# Reading a minibinder's interface with an SRPBCC family protein

The target is an SRPBCC family protein from Bacteroidales, possibly a single domain of it: MATFESTVKTITSNEEQVYGTLSDLRNLEQSKHMVPGNTIQDIEFYEDKCHFTVNPIGKIDLSIVDKQPYKLIKLGADNAPIDFHVNIHLNKASDNQTNLHVNAHADIPPMVKMMFGGRMQQFVDQFAEALAGINYK

The starting design is a 90-residue minibinder: QNRFDLYFLALILLFLLLNVLAPIHALEENPDNEEAVEEAKKAIYTFVEVAEFWYKLVGGDDEEEEEEEEEVEEEVEEAYLYLEYLRENQ

Here is the predicted structure of the unmutated complex.
Amino acid sequence: MATFESTVKTITSNEEQVYGTLSDLRNLEQSKHMVPGNTIQDIEFYEDKCHFTVNPIGKIDLSIVDKQPYKLIKLGADNAPIDFHVNIHLNKASDNQTNLHVNAHADIPPMVKMMFGGRMQQFVDQFAEALAGINYK
Amino acid sequence: QNRFDLYFLALILLFLLLNVLAPIHALEENPDNEEAVEEAKKAIYTFVEVAEFWYKLVGGDDEEEEEEEEEVEEEVEEAYLYLEYLRENQ
């Protein structure tokens, strides 16, 4: 089991606004037209789930597998080849600020961790940075 | 700038990374698994394609972006060479 933690990002919106935006995957609907359409196809968003096809890999089902209001959104994949979860942690920083960080847990062997651990760490940090860049209202 | 596209792309990239890691793990246990080699290659090339799209989306041609792209390409090339090493030493 390997664990990767992002740095903490401070968001200038309260935790109810941040959680409400991130806990409903239907908020990603406008993103359908911004992805490479020859590579990512058949995109459908639901509140707690999304489906898409990544060519030439296959069909992907991602789900919010756990929610703790204003505190945690846990993402998982139904058909993942290894045990993998991503947690979005939210903590109230003030009346109009939320601290956000992301962690990922992956059941990968030591050699794979040595080869790709640095890349996993980068993606977790970039994930958190992307979430911090959303306009929460 | 709508950062929701980055959220979705980040989810896709994390999942693609899993699809690289799993077949490499299978190859460490059984280097004769030719299907795992092909799955790893497909996942690596697809990951690079999506990662390049993401870097273009966040903003063009600065020096930090070029270094990030070079690191991804180097990691992909190393993984590819490792997969070829496993095949040759079956």

The site is a largely hydrophobic surface formed by target helices, strands and loops. The binder's helix 1 runs along it, from target L28 and I134, past F127 and F123, to P81 and F116, while helices 2 and 3 meet its edges. All structures and binding outcomes here come from computation, not from experiment.

Each candidate is built on the current lead and compared with it. The starting design is the first lead.

## The start of helix 1 and its surroundings

What happens when F4A and L13F are made together?

Result: Predicted affinity is lower. Binder F4 rests against target T21, N27, L28 and I134, and binder L13 against target F123. The mutant cannot be placed with confidence, so its contacts are unknown. Losing the ring at position 4 or crowding position 13 could each be responsible.

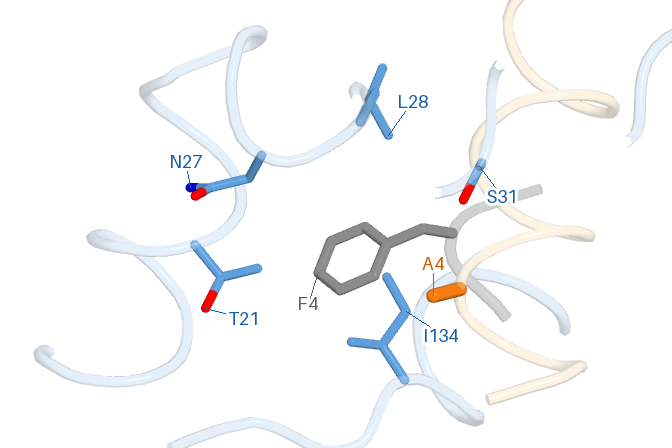
F4A near target T21, L28 and I134, with the old side chain gray, the new one orange and target residues blue. Only one of the repeated predictions is pictured each time, with dashes for its possible hydrogen bonds; the text counts only contacts that most of the models share.

How does the binder respond to D5A with E75F?

Result: Predicted affinity rises, and this candidate becomes the current lead. Binder A5 gives up a backbone hydrogen bond to target S31 but lies against S31 and M34. Binder F75 trades a salt bridge with target R119 for packing on F116 and R119, while binder E74 and E78 take up the charge pairing. Adding nonpolar contact while still satisfying the arginine may explain the gain.

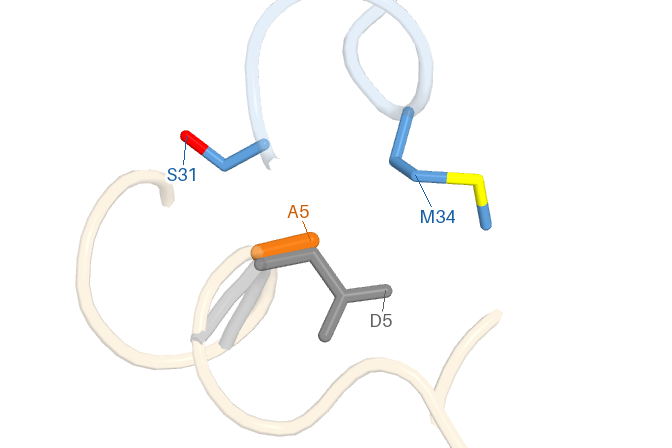
D5A beside target S31 and M34.

What does R3S do?

Result: Predicted affinity is about the same, so the lead stays. Binder R3 lies against target G133 and I134. Serine keeps the I134 contact and hydrogen-bonds to the G133 backbone, which suggests that a long, charged side chain is optional here.

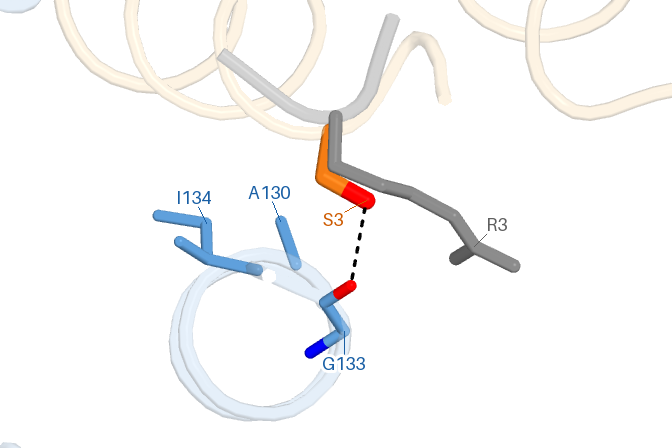
R3S beside target G133 and I134.

How do F8L and L21M fare?

Result: There is little change in predicted affinity, and neither is kept. Binder L8 holds target V35 and F45 but no longer reaches S31, I43 or F52. Binder M21 stays on target V112 and F116, exchanging M120 for I108. Both positions remain hydrophobic, which may be enough.

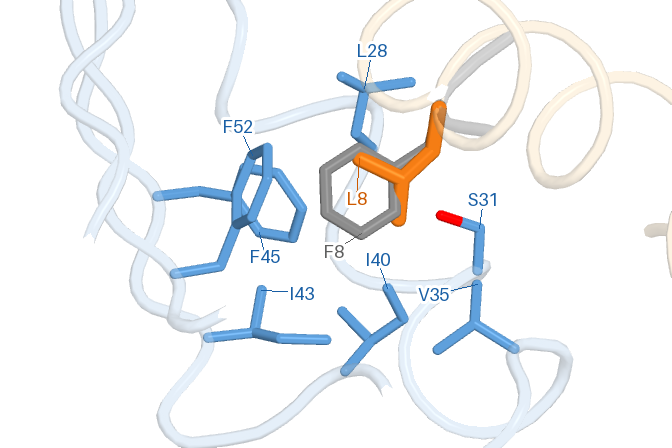
F8L among target V35, I43, F45 and F52.

## Helix 2 and the middle of helix 1

What follows from V58K?

Result: Predicted affinity is higher, making this the current lead. Neither valine nor lysine at binder position 58 touches the target steadily in this comparison. Binder R3 gains a hydrogen bond to the target G133 backbone, but the contacts offer no clear explanation.

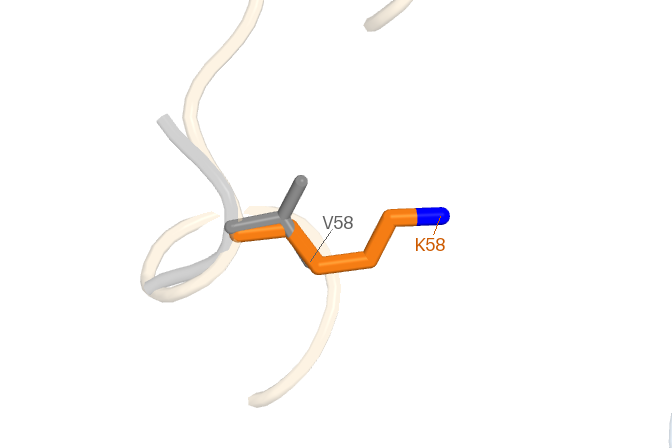
V58K, with no target residue close enough to be drawn.

What is the effect of L18V with N19Y?

Result: The pair raises predicted affinity and is carried forward. Binder L18 touches target F84, whereas valine also meets P81 and I82. Binder Y19 extends the asparagine's P81 contact to target I57 and I60. Together they appear to cover this nonpolar patch better, although their separate shares are unknown.

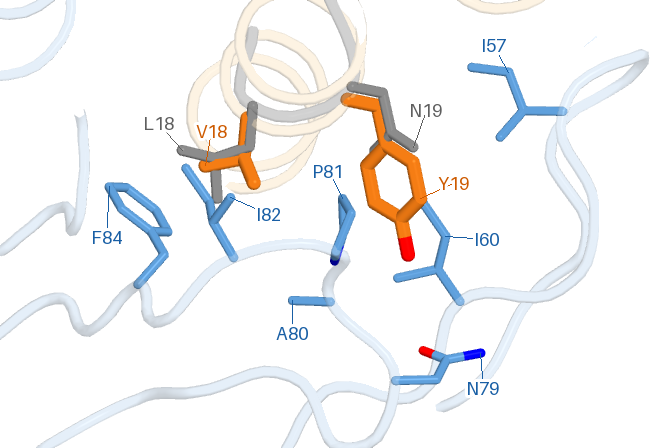
L18V and N19Y among target I57, I60, P81, I82 and F84.

What happens when F15Y and F47Y each add a hydroxyl?

Result: Predicted affinity is far lower, and both are dropped. Binder Y15 keeps most of the phenylalanine's neighbors and hydrogen-bonds to the target G76 backbone, but loses V86. Binder Y47 only grazes target F123, where F47 sits snugly. Placing a polar group in hydrophobic surroundings may be costly at either position.

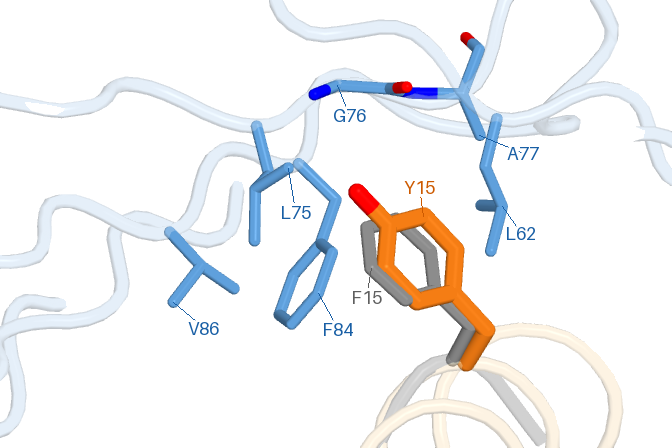
F15Y near target L62, G76, F84 and V86.

How does Y55V compare with the current lead?

Result: Predicted affinity holds roughly level, and the tyrosine stays. Valine loses binder Y55's hydrogen bond to target Q126 and makes no lasting contact, while binder T46 gains a hydrogen bond to the target N55 backbone. The Q126 bond seems dispensable or easily offset.

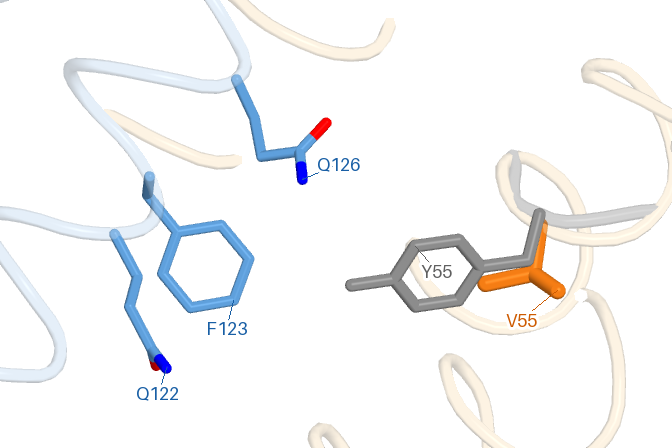
Y55V near target F123 and Q126.

What do F47R and A79E do together?

Result: Predicted affinity falls sharply, so the lead is unchanged. Binder R47 still meets target F123, and binder E79 still meets target F116. Each now sets a charge against an aromatic ring with no salt bridge, probably at a cost in lost hydration. Both candidates that replace F47 fare badly, though neither changes it alone.

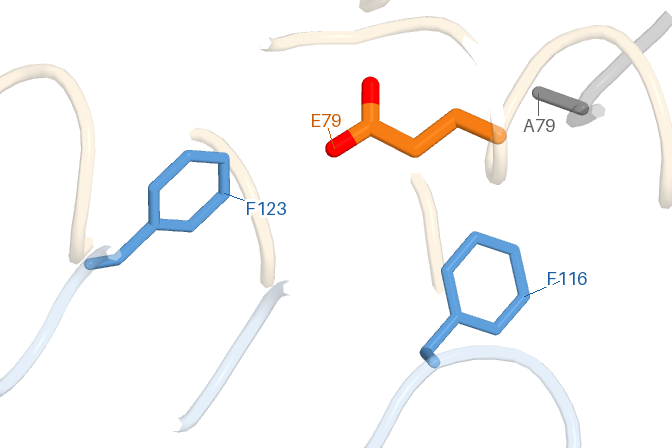
A79E near target F116 and F123.

## Along the length of helix 1

How does the design respond to R3M and A22I?

Result: This candidate has lower predicted affinity and is set aside. Binder M3 stays against target G133 and I134 but lacks the arginine's hydrogen bonds to G133 and N135. Binder I22 touches target P81, as alanine does, while binder V18 loses that contact. Either lost polar bonding or crowding near P81 could be the cause.

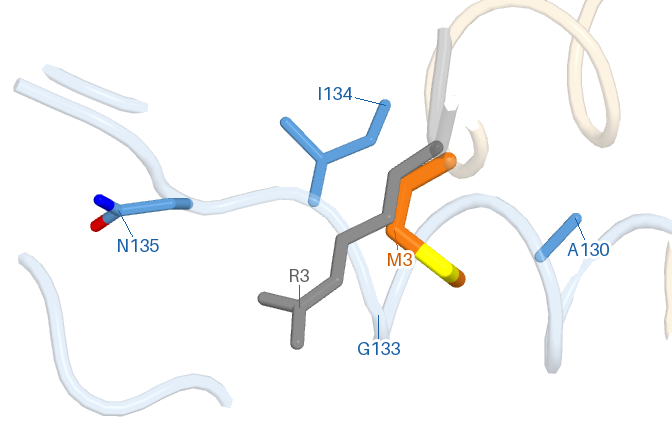
R3M near target G133, I134 and N135.

What comes of L11W with L14M?

Result: Predicted affinity drops, and both leucines stay. Binder W11 adds target L25 and S63 to the leucine's L62, L75 and F127, and binder M14 adds target M120. Meanwhile, binder Y7 loses target I134. The larger side chains may shift the helix, so touching more residues need not mean fitting better.

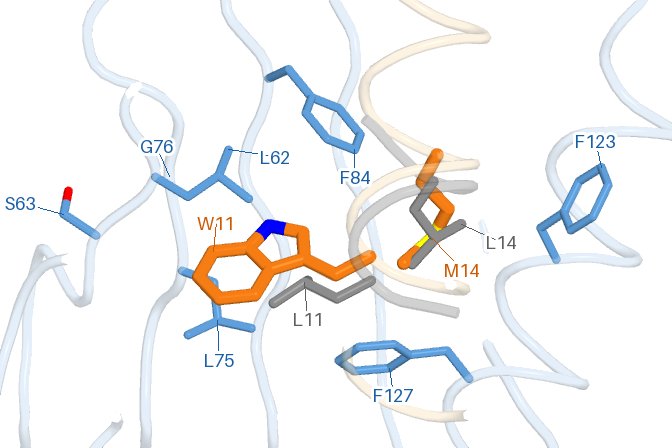
L11W and L14M among target L62, L75, F84, F123 and F127.

What is the outcome of F15V with W54F?

Result: Predicted affinity is higher, and this becomes the current lead. Binder V15 leaves the ring's contacts with target L62, G76, A77, F84 and V86 and touches I60 instead. Binder F54 meets target Q126, as tryptophan does. Binder Y19 gains a hydrogen bond to the target N79 backbone, and binder L13 and L21 reach target F123 and M120. Less bulk may let the helix settle, but neither mutation is tested alone.

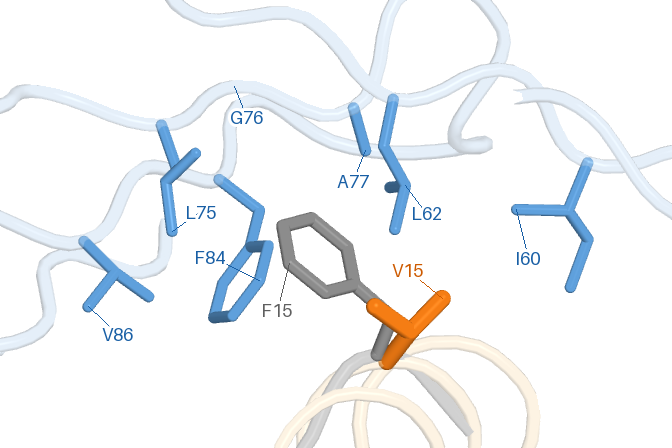
F15V near target I60, L62, F84 and V86.

How do V18S and A43R perform?

Result: They lower predicted affinity and are not kept. Binder S18 retains target F84 but loses P81 and I82. Binder R43 lies against target I57, which alanine scarcely reaches. Both bring polar groups to nonpolar surfaces, a likely mismatch.

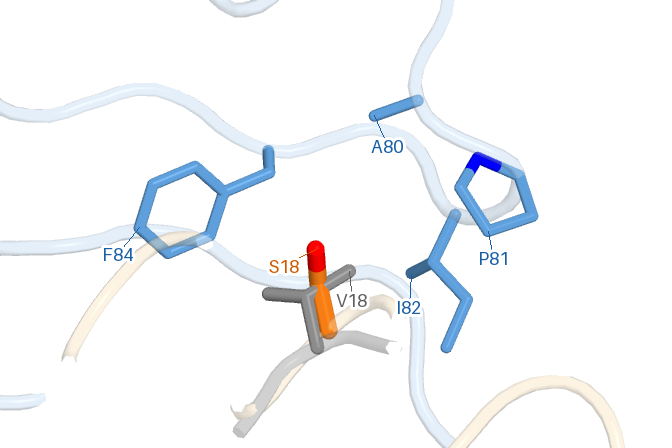
V18S beside target P81, I82 and F84.

## Helix 3 and the face of helix 1

What changes with I12L and Y82F?

Result: Predicted affinity barely moves, so the lead stands. Binder L12 meets target I40 and F52, just as isoleucine does. Binder F82 keeps target M115 and F116 and adds M111. These conservative swaps seem to preserve the fit.

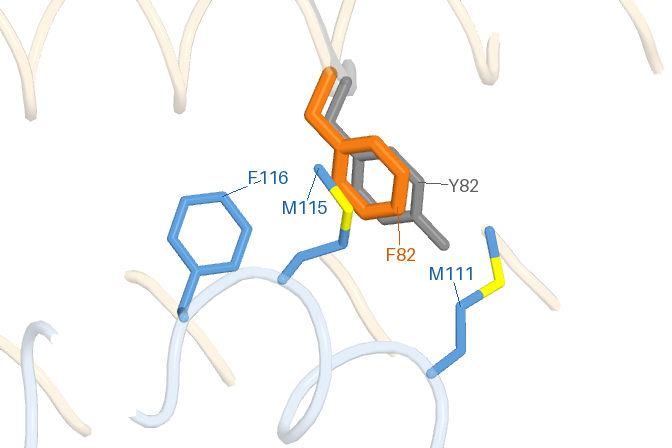
Y82F near target M111, M115 and F116.

What happens with A10Y and E74S?

Result: Predicted affinity is much lower, and the candidate is discarded. Binder Y10 extends alanine's contact with target F127 to F123 and hydrogen-bonds to Q126, but binder L11, L13 and L14 each lose packing. Binder S74 replaces a salt bridge to target R119 with a hydrogen bond. The ring may wedge the helix outward, and the lost charge may add to the cost.

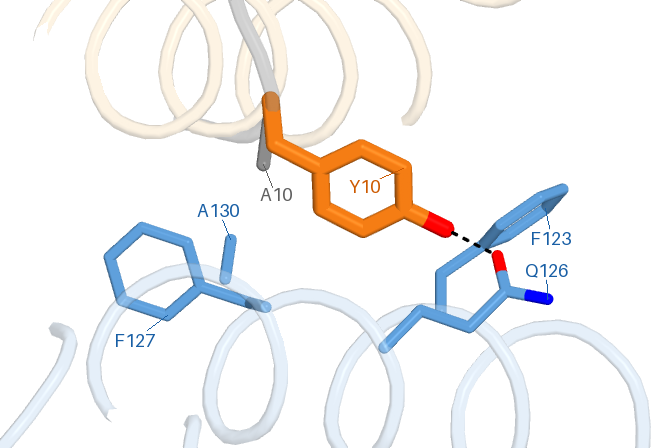
A10Y beside target F123, Q126 and F127.

What does Y82F do alone?

Result: Predicted affinity is essentially unchanged, and the mutation is not adopted. Binder F82 stays on target M115 and F116 and also touches V112. The tyrosine's hydroxyl apparently contributes little.

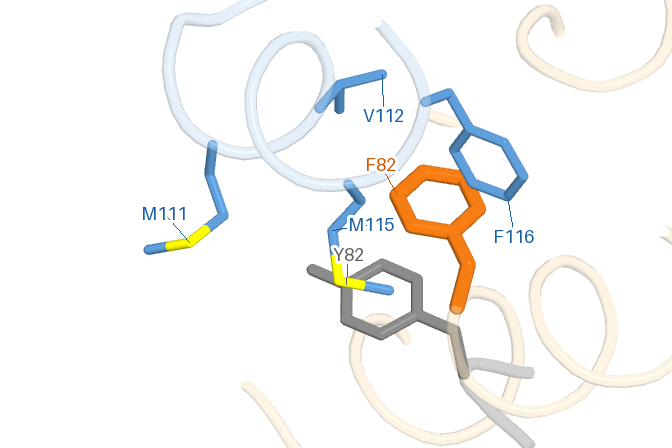
Y82F near target V112, M115 and F116.

How does F8Y with Y82R fare?

Result: Predicted affinity again matches the current lead, which stays. Binder Y8 keeps the phenylalanine's contacts, including target V35, F45 and F52. Binder R82 still lies on target M115 and F116, perhaps through its nonpolar stem. Both positions appear tolerant.

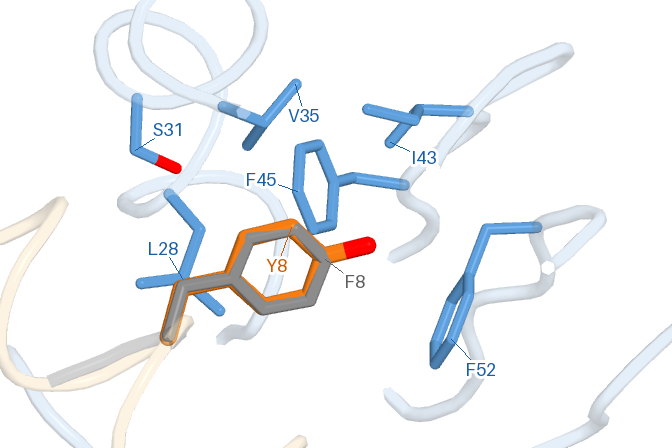
F8Y among target V35, I43, F45 and F52.

What follows from L16F and Y19A?

Result: Predicted affinity is far lower, and neither is retained. Binder F16 packs against target V54 and I57, which leucine only brushes. Binder A19 loses the tyrosine's contacts with target I57, I60 and P81 and its hydrogen bond to the N79 backbone. That loss is the likelier cause, though crowding by F16 remains possible.

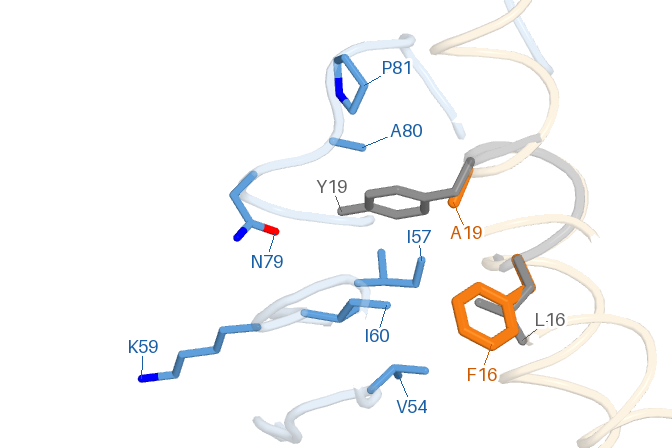
L16F and Y19A near target V54, I57, I60, N79 and P81.

## The whole interface

The best design carries D5A, F15V, L18V, N19Y, W54F, V58K and E75F. Its predicted affinity is far higher than the starting design's, and its interface is modelled with confidence. In this model, binder K58 hydrogen-bonds to target Q126.

Its sequence is: QNRFALYFLALILLVLLVYVLAPIHALEENPDNEEAVEEAKKAIYTFVEVAEFFYKLKGGDDEEEEEEEEEVEEFVEEAYLYLEYLRENQ

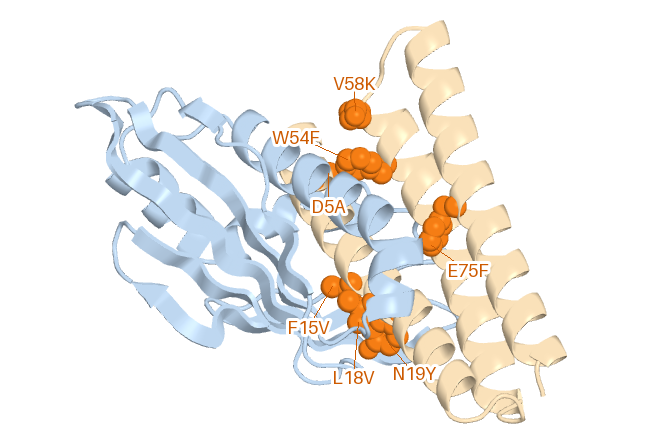
The final complex, with the target pale blue, the binder pale orange and side chains that differ from the start as orange spheres.

The predictions favor a hydrophobic helix 1 with side chains sized to the site, although most evidence comes from paired mutations. Binder F4 and Y7 cover target L28 and I134, while binder L11 and L14 flank target F127. Small nonpolar residues suit binder positions 5, 10, 15, 18 and 22, and tyrosine at 19 spans target I57, I60 and P81.

On the other helices, the predictions favor binder F47 against target F123, binder F75 and A79 against target F116, glutamates at 74 and 78 near target R119, and lysine at 58. Binder positions 8, 12, 21, 55 and 82 accept the substitutions tried. The predictions argue against extra bulk at binder positions 10 and 11, against stripping the rings from 4 or 19, and against polar or charged groups at 15, 18, 47 and 79.